The target was an alpha-D-phosphohexomutase C-terminal domain-containing protein, possibly just one domain of it.

Target sequence: MSAVIAPIDTRCRSGEINSRVAGIPSKLSQMEERYNDAQIDHLDGLTISYPDWWMNVRPSNTEPLLRLNVEGDTLALMEQHRDEALALIRS

Starting nanobody, numbered sequentially along the chain: QVQLQESGGGLVQAGGSLRLSCAASGNTASIITMGWYRQAPGKERELVASITRSSFPVYADSVKGRFTISRDNAKNTVYLQMNSLKPEDTAVYYCAAEDLYASQSSDNPADYVSYWGQGTQVTVSS

None of these binders was made or tested, so every structure and binding effect described here is a prediction.

The first mutant was Y112E, in the nanobody's CDR3. The tyrosine had hydrogen-bonded to the backbone of target R20 and rested against target R90. Replacing it was predicted to be severely damaging. Glutamate only grazed R20, while binder T52 lost touch with target E84, and binder D107 with target V21. A negative charge might seem a natural partner for these arginines, but the shorter side chain apparently could not reproduce the backbone hydrogen bond.

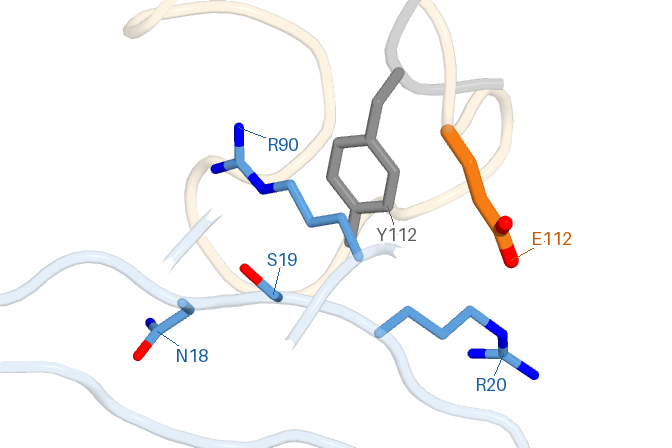
Y112E beside target N18, S19, R20 and R90, with the old side chain in gray, the new one in orange and target residues in blue. Dashes in these pictures mark polar contacts in a single prediction; only those that persist from model to model count as bonds in the text.

S105P changed a CDR3 serine that only brushed target R20. This was predicted to be tolerated, with no real gain, so the starting design remained the incumbent. Proline lay against target N18, S19 and R20, but the extra contact brought no evident benefit.

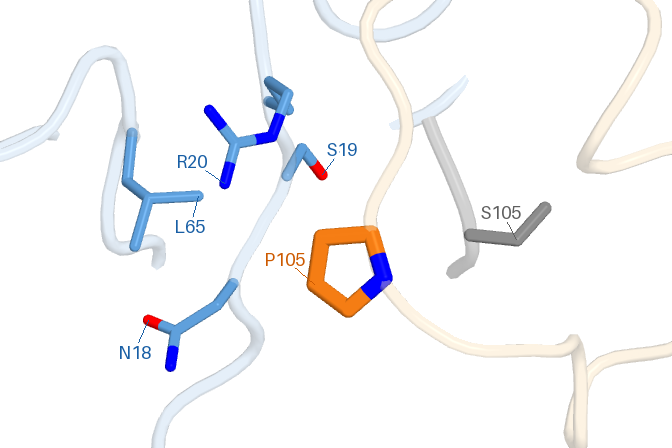
S105P near target N18, S19, R20 and L65, with the old binder overlaid on the new pose.

In CDR2, R53L replaced an arginine with mixed surroundings: it formed a salt bridge with target D83 but also sat near the like-charged target R82. The prediction was that the change would be damaging. Leucine found no lasting partner on the target, suggesting that relief from repulsion did not make up for losing the polar contact.

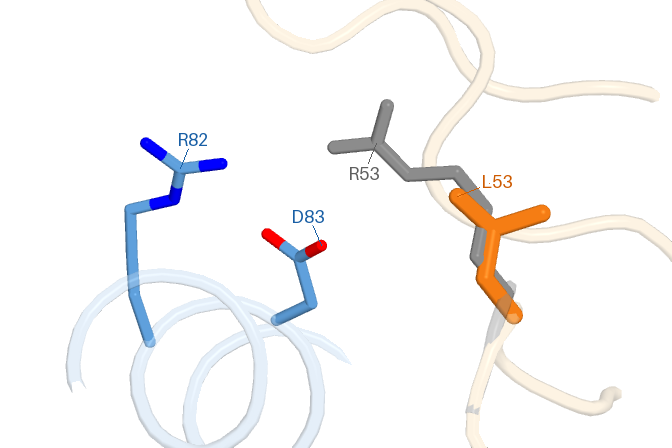
R53L with target R82 and D83.

D107V altered a CDR3 aspartate lying against target R20, V21 and A22. It was predicted to be advantageous, and the mutant became the incumbent. Valine kept those contacts and also reached target P64. This patch is largely nonpolar, so it probably suited a hydrophobic side chain better than a carboxylate that prefers water. Elsewhere, binder R53 lost both its salt bridge to target D83 and its closeness to target R82, so a design could improve without that bridge.

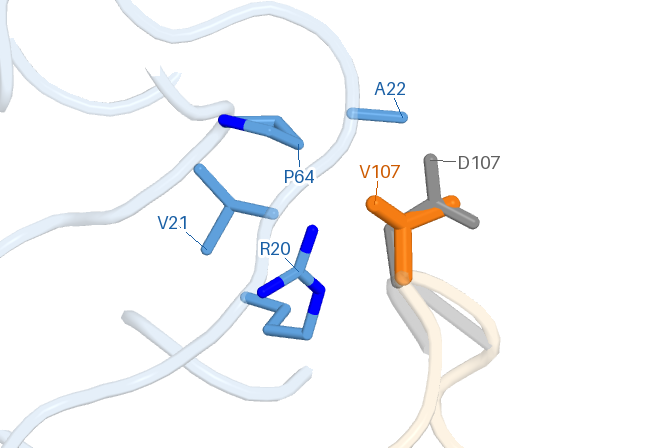
D107V among target R20, V21, A22 and P64.

T52V+S105R, built on the new incumbent, changed a CDR2 threonine touching target D83 and E84 and the CDR3 serine at the edge of target R20. Together they were predicted to be highly damaging. The nanobody could no longer be placed reliably on the target. Valine removed a hydroxyl beside acidic residues, and arginine brought positive charge toward R20; either could have been responsible.

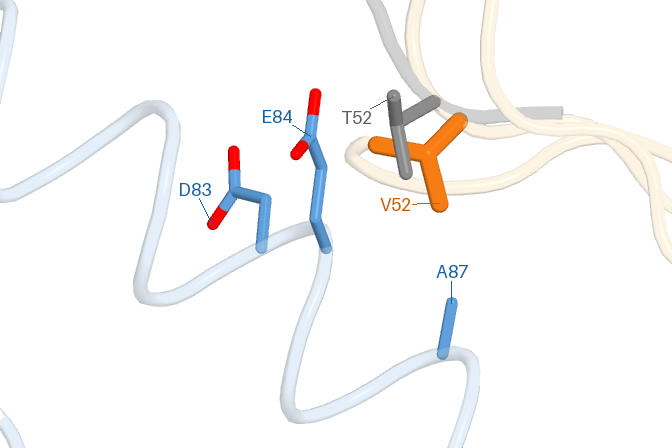
T52V with target D83, E84 and A87.

V107L+Y112Q made two changes in CDR3. The valine had contacted target R20, V21, A22 and P64, while the tyrosine touched target S19 and R90 and hydrogen-bonded to the R20 backbone. The pair was predicted to be tolerated, about level with the incumbent, which stayed. Leucine kept the valine's contacts except A22. Glutamine retained only the backbone hydrogen bond, and binder P109 slipped off target R90. Set beside Y112E, this hinted that the hydrogen bond mattered more than the aromatic ring, although the accompanying leucine blurred the comparison.

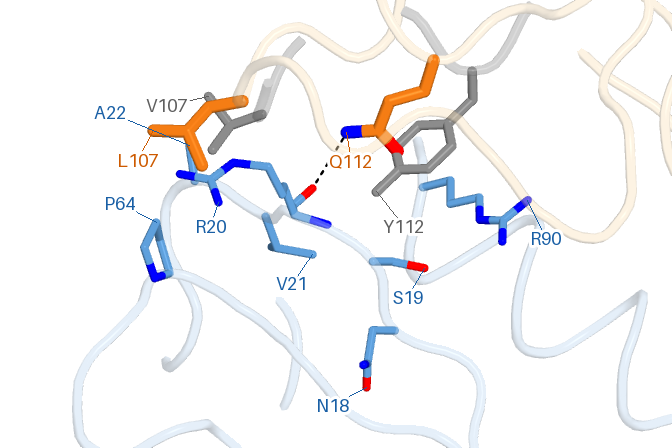
V107L+Y112Q with target N18, S19, R20, V21, A22, P64 and R90.

T33A shortened a CDR1 threonine that made only glancing contact with target A87. The change was predicted to be damaging. Alanine had no consistent target contact, and binder V107 lost target P64. So light a contact hardly explained the result; the threonine may have helped support the binding loops.

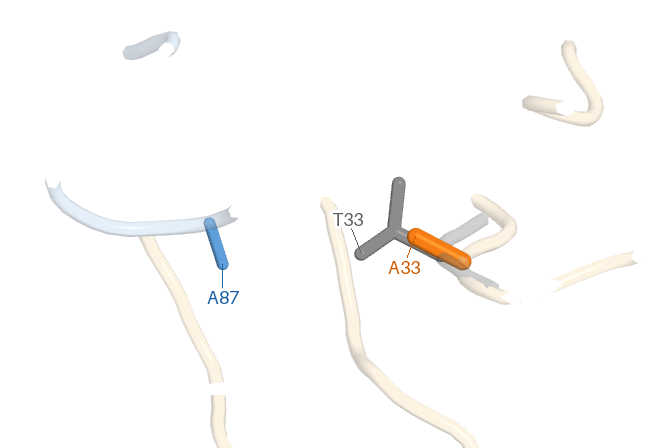
T33A near target A87.

S106A+V107A trimmed neighboring CDR3 residues, a serine skimming target R20 and the valine seated on target R20, V21, A22 and P64. This mutant was predicted to be damaging. A106 skimmed R20 as before, but A107 reached only R20. Alanine was plausibly too small to cover the nonpolar patch, though the loss of the serine could also have contributed.

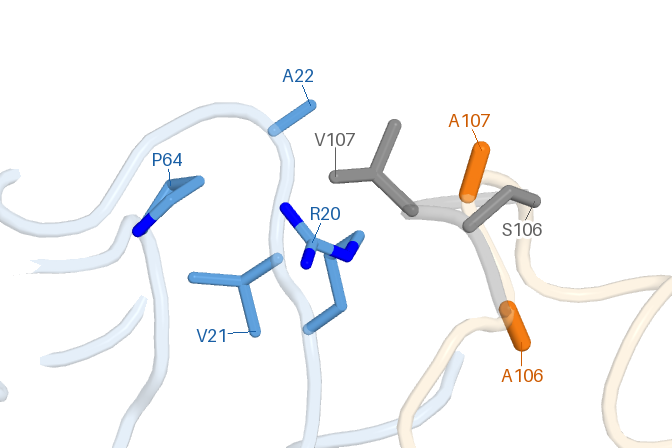
S106A+V107A with target R20, V21, A22 and P64.

S54I+F56L turned to CDR2. The serine had touched target Q80 and hydrogen-bonded to target E84, and the phenylalanine lay across target R34, E84, A87 and L88. The combination was predicted to be severely damaging. No dependable binding arrangement emerged. A hydroxyl and an aromatic ring had disappeared together, so the loss could not be assigned to either.

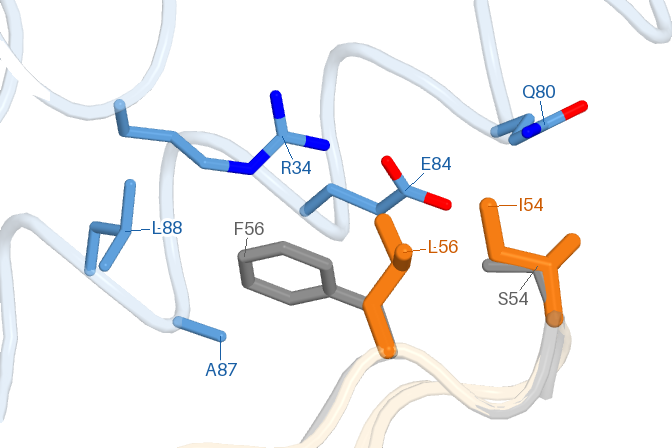
S54I+F56L overlaid on the incumbent's pose, with target R34, Q80, E84, A87 and L88.

S106P acted alone on the CDR3 serine that lightly touched target R20. It was predicted to be very damaging. Proline made the same faint contact, but its neighbor V107 came away from target P64. Proline restricts the backbone and lacks an amide hydrogen, so it may have disturbed the loop shape that presented the valine.

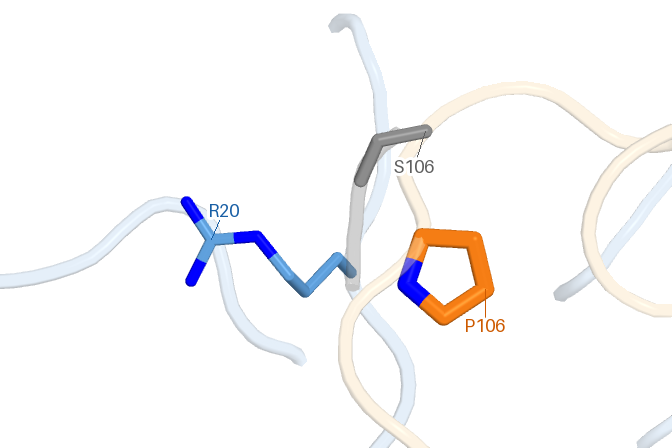
S106P beside target R20.

F56V put a small, branched side chain in place of the CDR2 ring spanning target R34, E84, A87 and L88. Here the predicted effect was severely damaging. The model could not settle on a convincing complex. Valine is hydrophobic too, but probably lacked the reach and flat surface to bridge these helical residues.

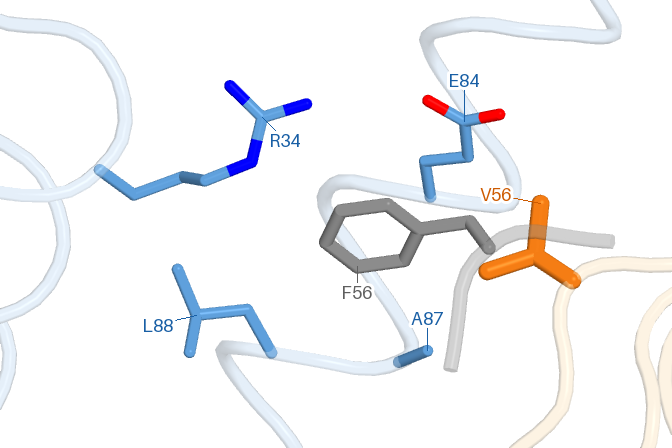
F56V with target R34, E84, A87 and L88.

S54A removed just the hydroxyl from the CDR2 serine that met target Q80 and hydrogen-bonded to target E84. The change was predicted to be strongly damaging. Alanine still touched Q80, but the hydrogen bond was gone. Binder T52 also lost E84, and binder R53 moved near the like-charged target R82. The hydroxyl's bond to E84 therefore seemed to hold this part of CDR2 in position.

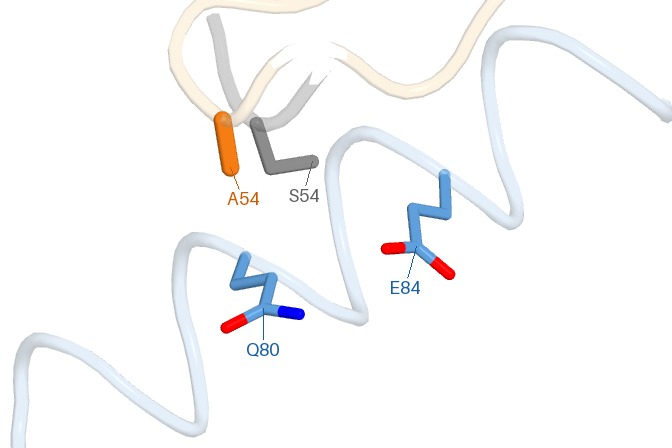
S54A with target Q80 and E84.

F56K offered a long, positively charged side chain where the phenylalanine had covered target R34, E84, A87 and L88. This was predicted to be highly damaging, and the resulting pose was too uncertain to interpret. Lysine could in principle pair with E84, but it would also approach R34 and make a poor cover for A87 and L88. As with valine, the missing broad nonpolar face was a likely cause.

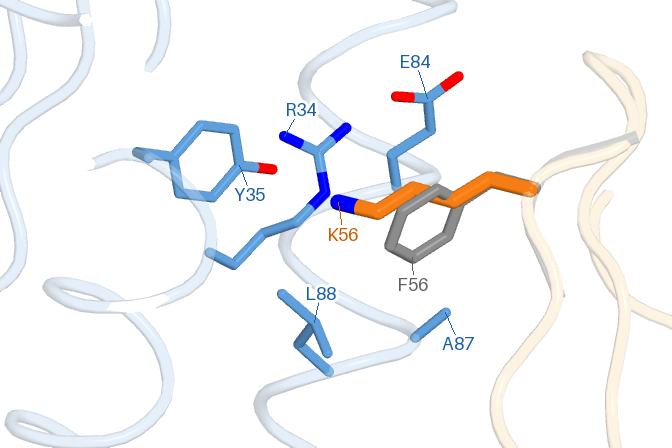
F56K overlaid on the incumbent's pose, with target R34, Y35, E84, A87 and L88.

E98W+Q104P changed two polar CDR3 residues. The glutamate had formed a salt bridge with target R90, while the glutamine touched target N18 and R20 and hydrogen-bonded to the N18 backbone. The pair was predicted to be advantageous and took over as the incumbent, carrying D107V with it.

Tryptophan only grazed R90, and proline only grazed R20. Binder P109 lost target R90, while binder R53 regained its salt bridge to target D83 along with its closeness to target R82. These contacts did not readily explain the gain. A bulky ring and a rigid proline may have steadied CDR3, but neither change could be credited separately.

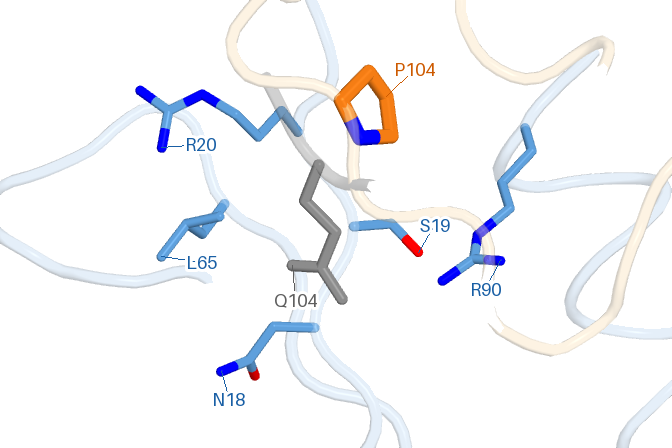
Q104P with target N18, S19, R20, L65 and R90.

W98Y+S106G changed the new tryptophan, at the fringe of target R90, and the serine at the fringe of target R20. The mutant was predicted to be damaging. Tyrosine made no persistent target contact, and glycine brushed R20 much as serine had. A smaller ring or a looser backbone might have weakened the loop, but this mutant could not distinguish them.

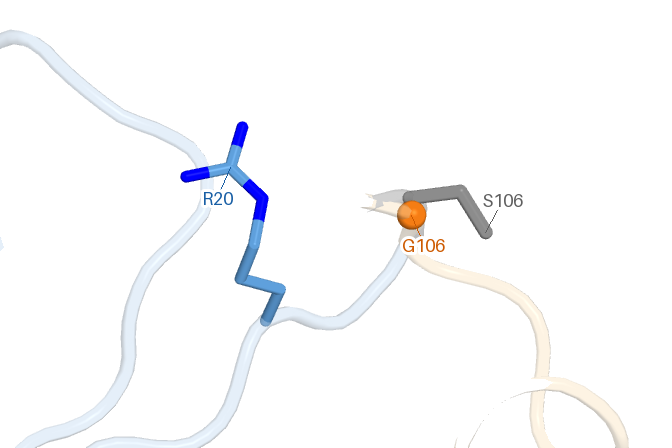
S106G near target R20.

W98Y was then tried alone, replacing the tryptophan that just reached target R90. It too was predicted to be damaging. Tyrosine again had no lasting partner on the target, and its cost did not require the glycine. Aromatic character alone was evidently not enough; tryptophan's larger ring may have supported CDR3 in a way the target contacts did not reveal.

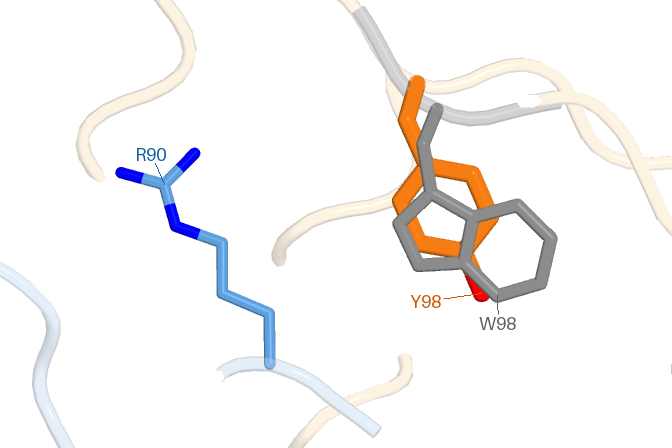
W98Y near target R90.

F56M+L100S replaced the CDR2 phenylalanine, now against target R34, E84 and L88, and a CDR3 leucine resting on target R82. The two changes were predicted to be severely damaging. Methionine held only E84, serine faintly touched target R90, and binder R53 moved away from target D83 and R82. Binder Y101 gained hydrogen bonds to target D83 and R90, the latter involving backbone, plus contact with target L86. The interface seemed to have rearranged without making up for the lost nonpolar contacts, though neither change could be blamed alone.

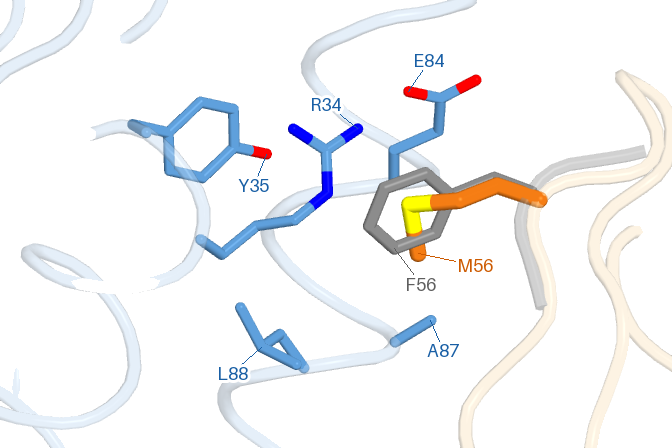
F56M with target R34, Y35, E84, A87 and L88.

S106G+S114G changed two CDR3 serines, the first skimming target R20 and the second without any regular target contact. The pair was predicted to be damaging, and the incumbent stood. The glycines left those contacts essentially unchanged, so the interface offered no direct explanation. Added flexibility may have made the loop costlier to hold in its bound shape.

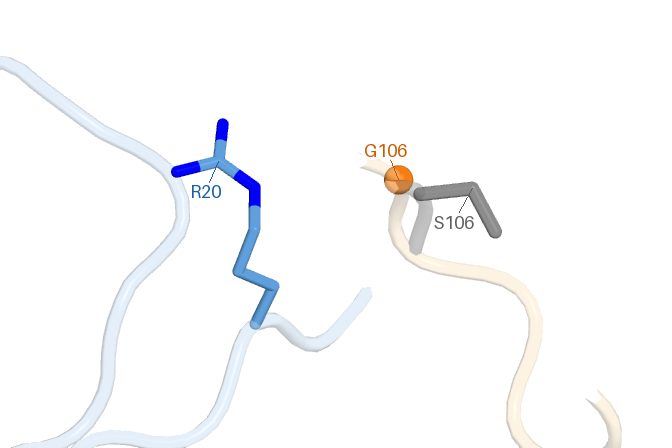
S106G, from S106G+S114G, beside target R20.

The best design overall was E98W+Q104P+D107V. It was predicted to be greatly advantageous relative to the starting nanobody, with a confidently modelled interface.

Final sequence: QVQLQESGGGLVQAGGSLRLSCAASGNTASIITMGWYRQAPGKERELVASITRSSFPVYADSVKGRFTISRDNAKNTVYLQMNSLKPEDTAVYYCAAWDLYASPSSVNPADYVSYWGQGTQVTVSS

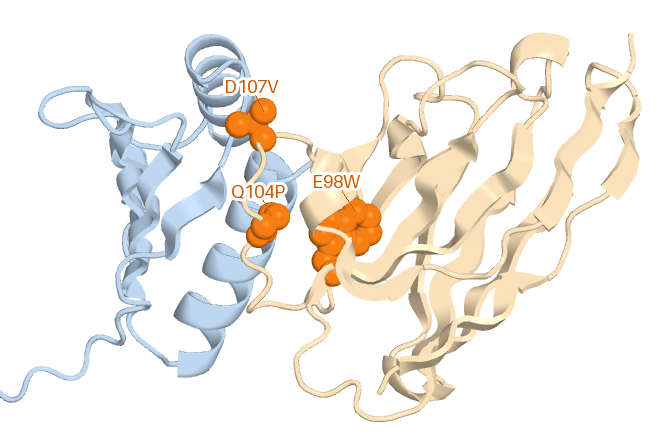
The whole final complex, with the target in pale blue, the binder in pale orange and the side chains that differ from the start as orange spheres.

Along the target's helices, the predictions favored leaving CDR2 intact. Binder position 56 wanted phenylalanine's broad ring against target R34, E84 and L88, and position 54 wanted a small hydrogen-bond donor for target E84. Arginine was preferred to leucine at 53, near target D83, although its salt bridge came and went. Binder I32, T52, V58 and L100 also lined these helices, but none was changed on its own.

Around target R20, the predictions favored a medium-sized hydrophobic residue at binder position 107, reaching target V21 and P64, and a side chain at 112 able to hydrogen-bond to the R20 backbone. Tyrosine did this, as did glutamine alongside L107. Binder W98 and P104 were favored as a pair despite scarcely touching the target, and T33 and S106 were worth keeping for what may be supporting roles.

The changes to avoid, by these predictions, were losing the ring at 56 or the hydroxyl at 54, glutamate at 112, proline at 106, tyrosine in place of W98, and paired glycines at 106 and 114. Although arginine-rich, this surface did not reward acidic residues in CDR3: the predictions favored nonpolar fit and well-placed hydrogen bonds.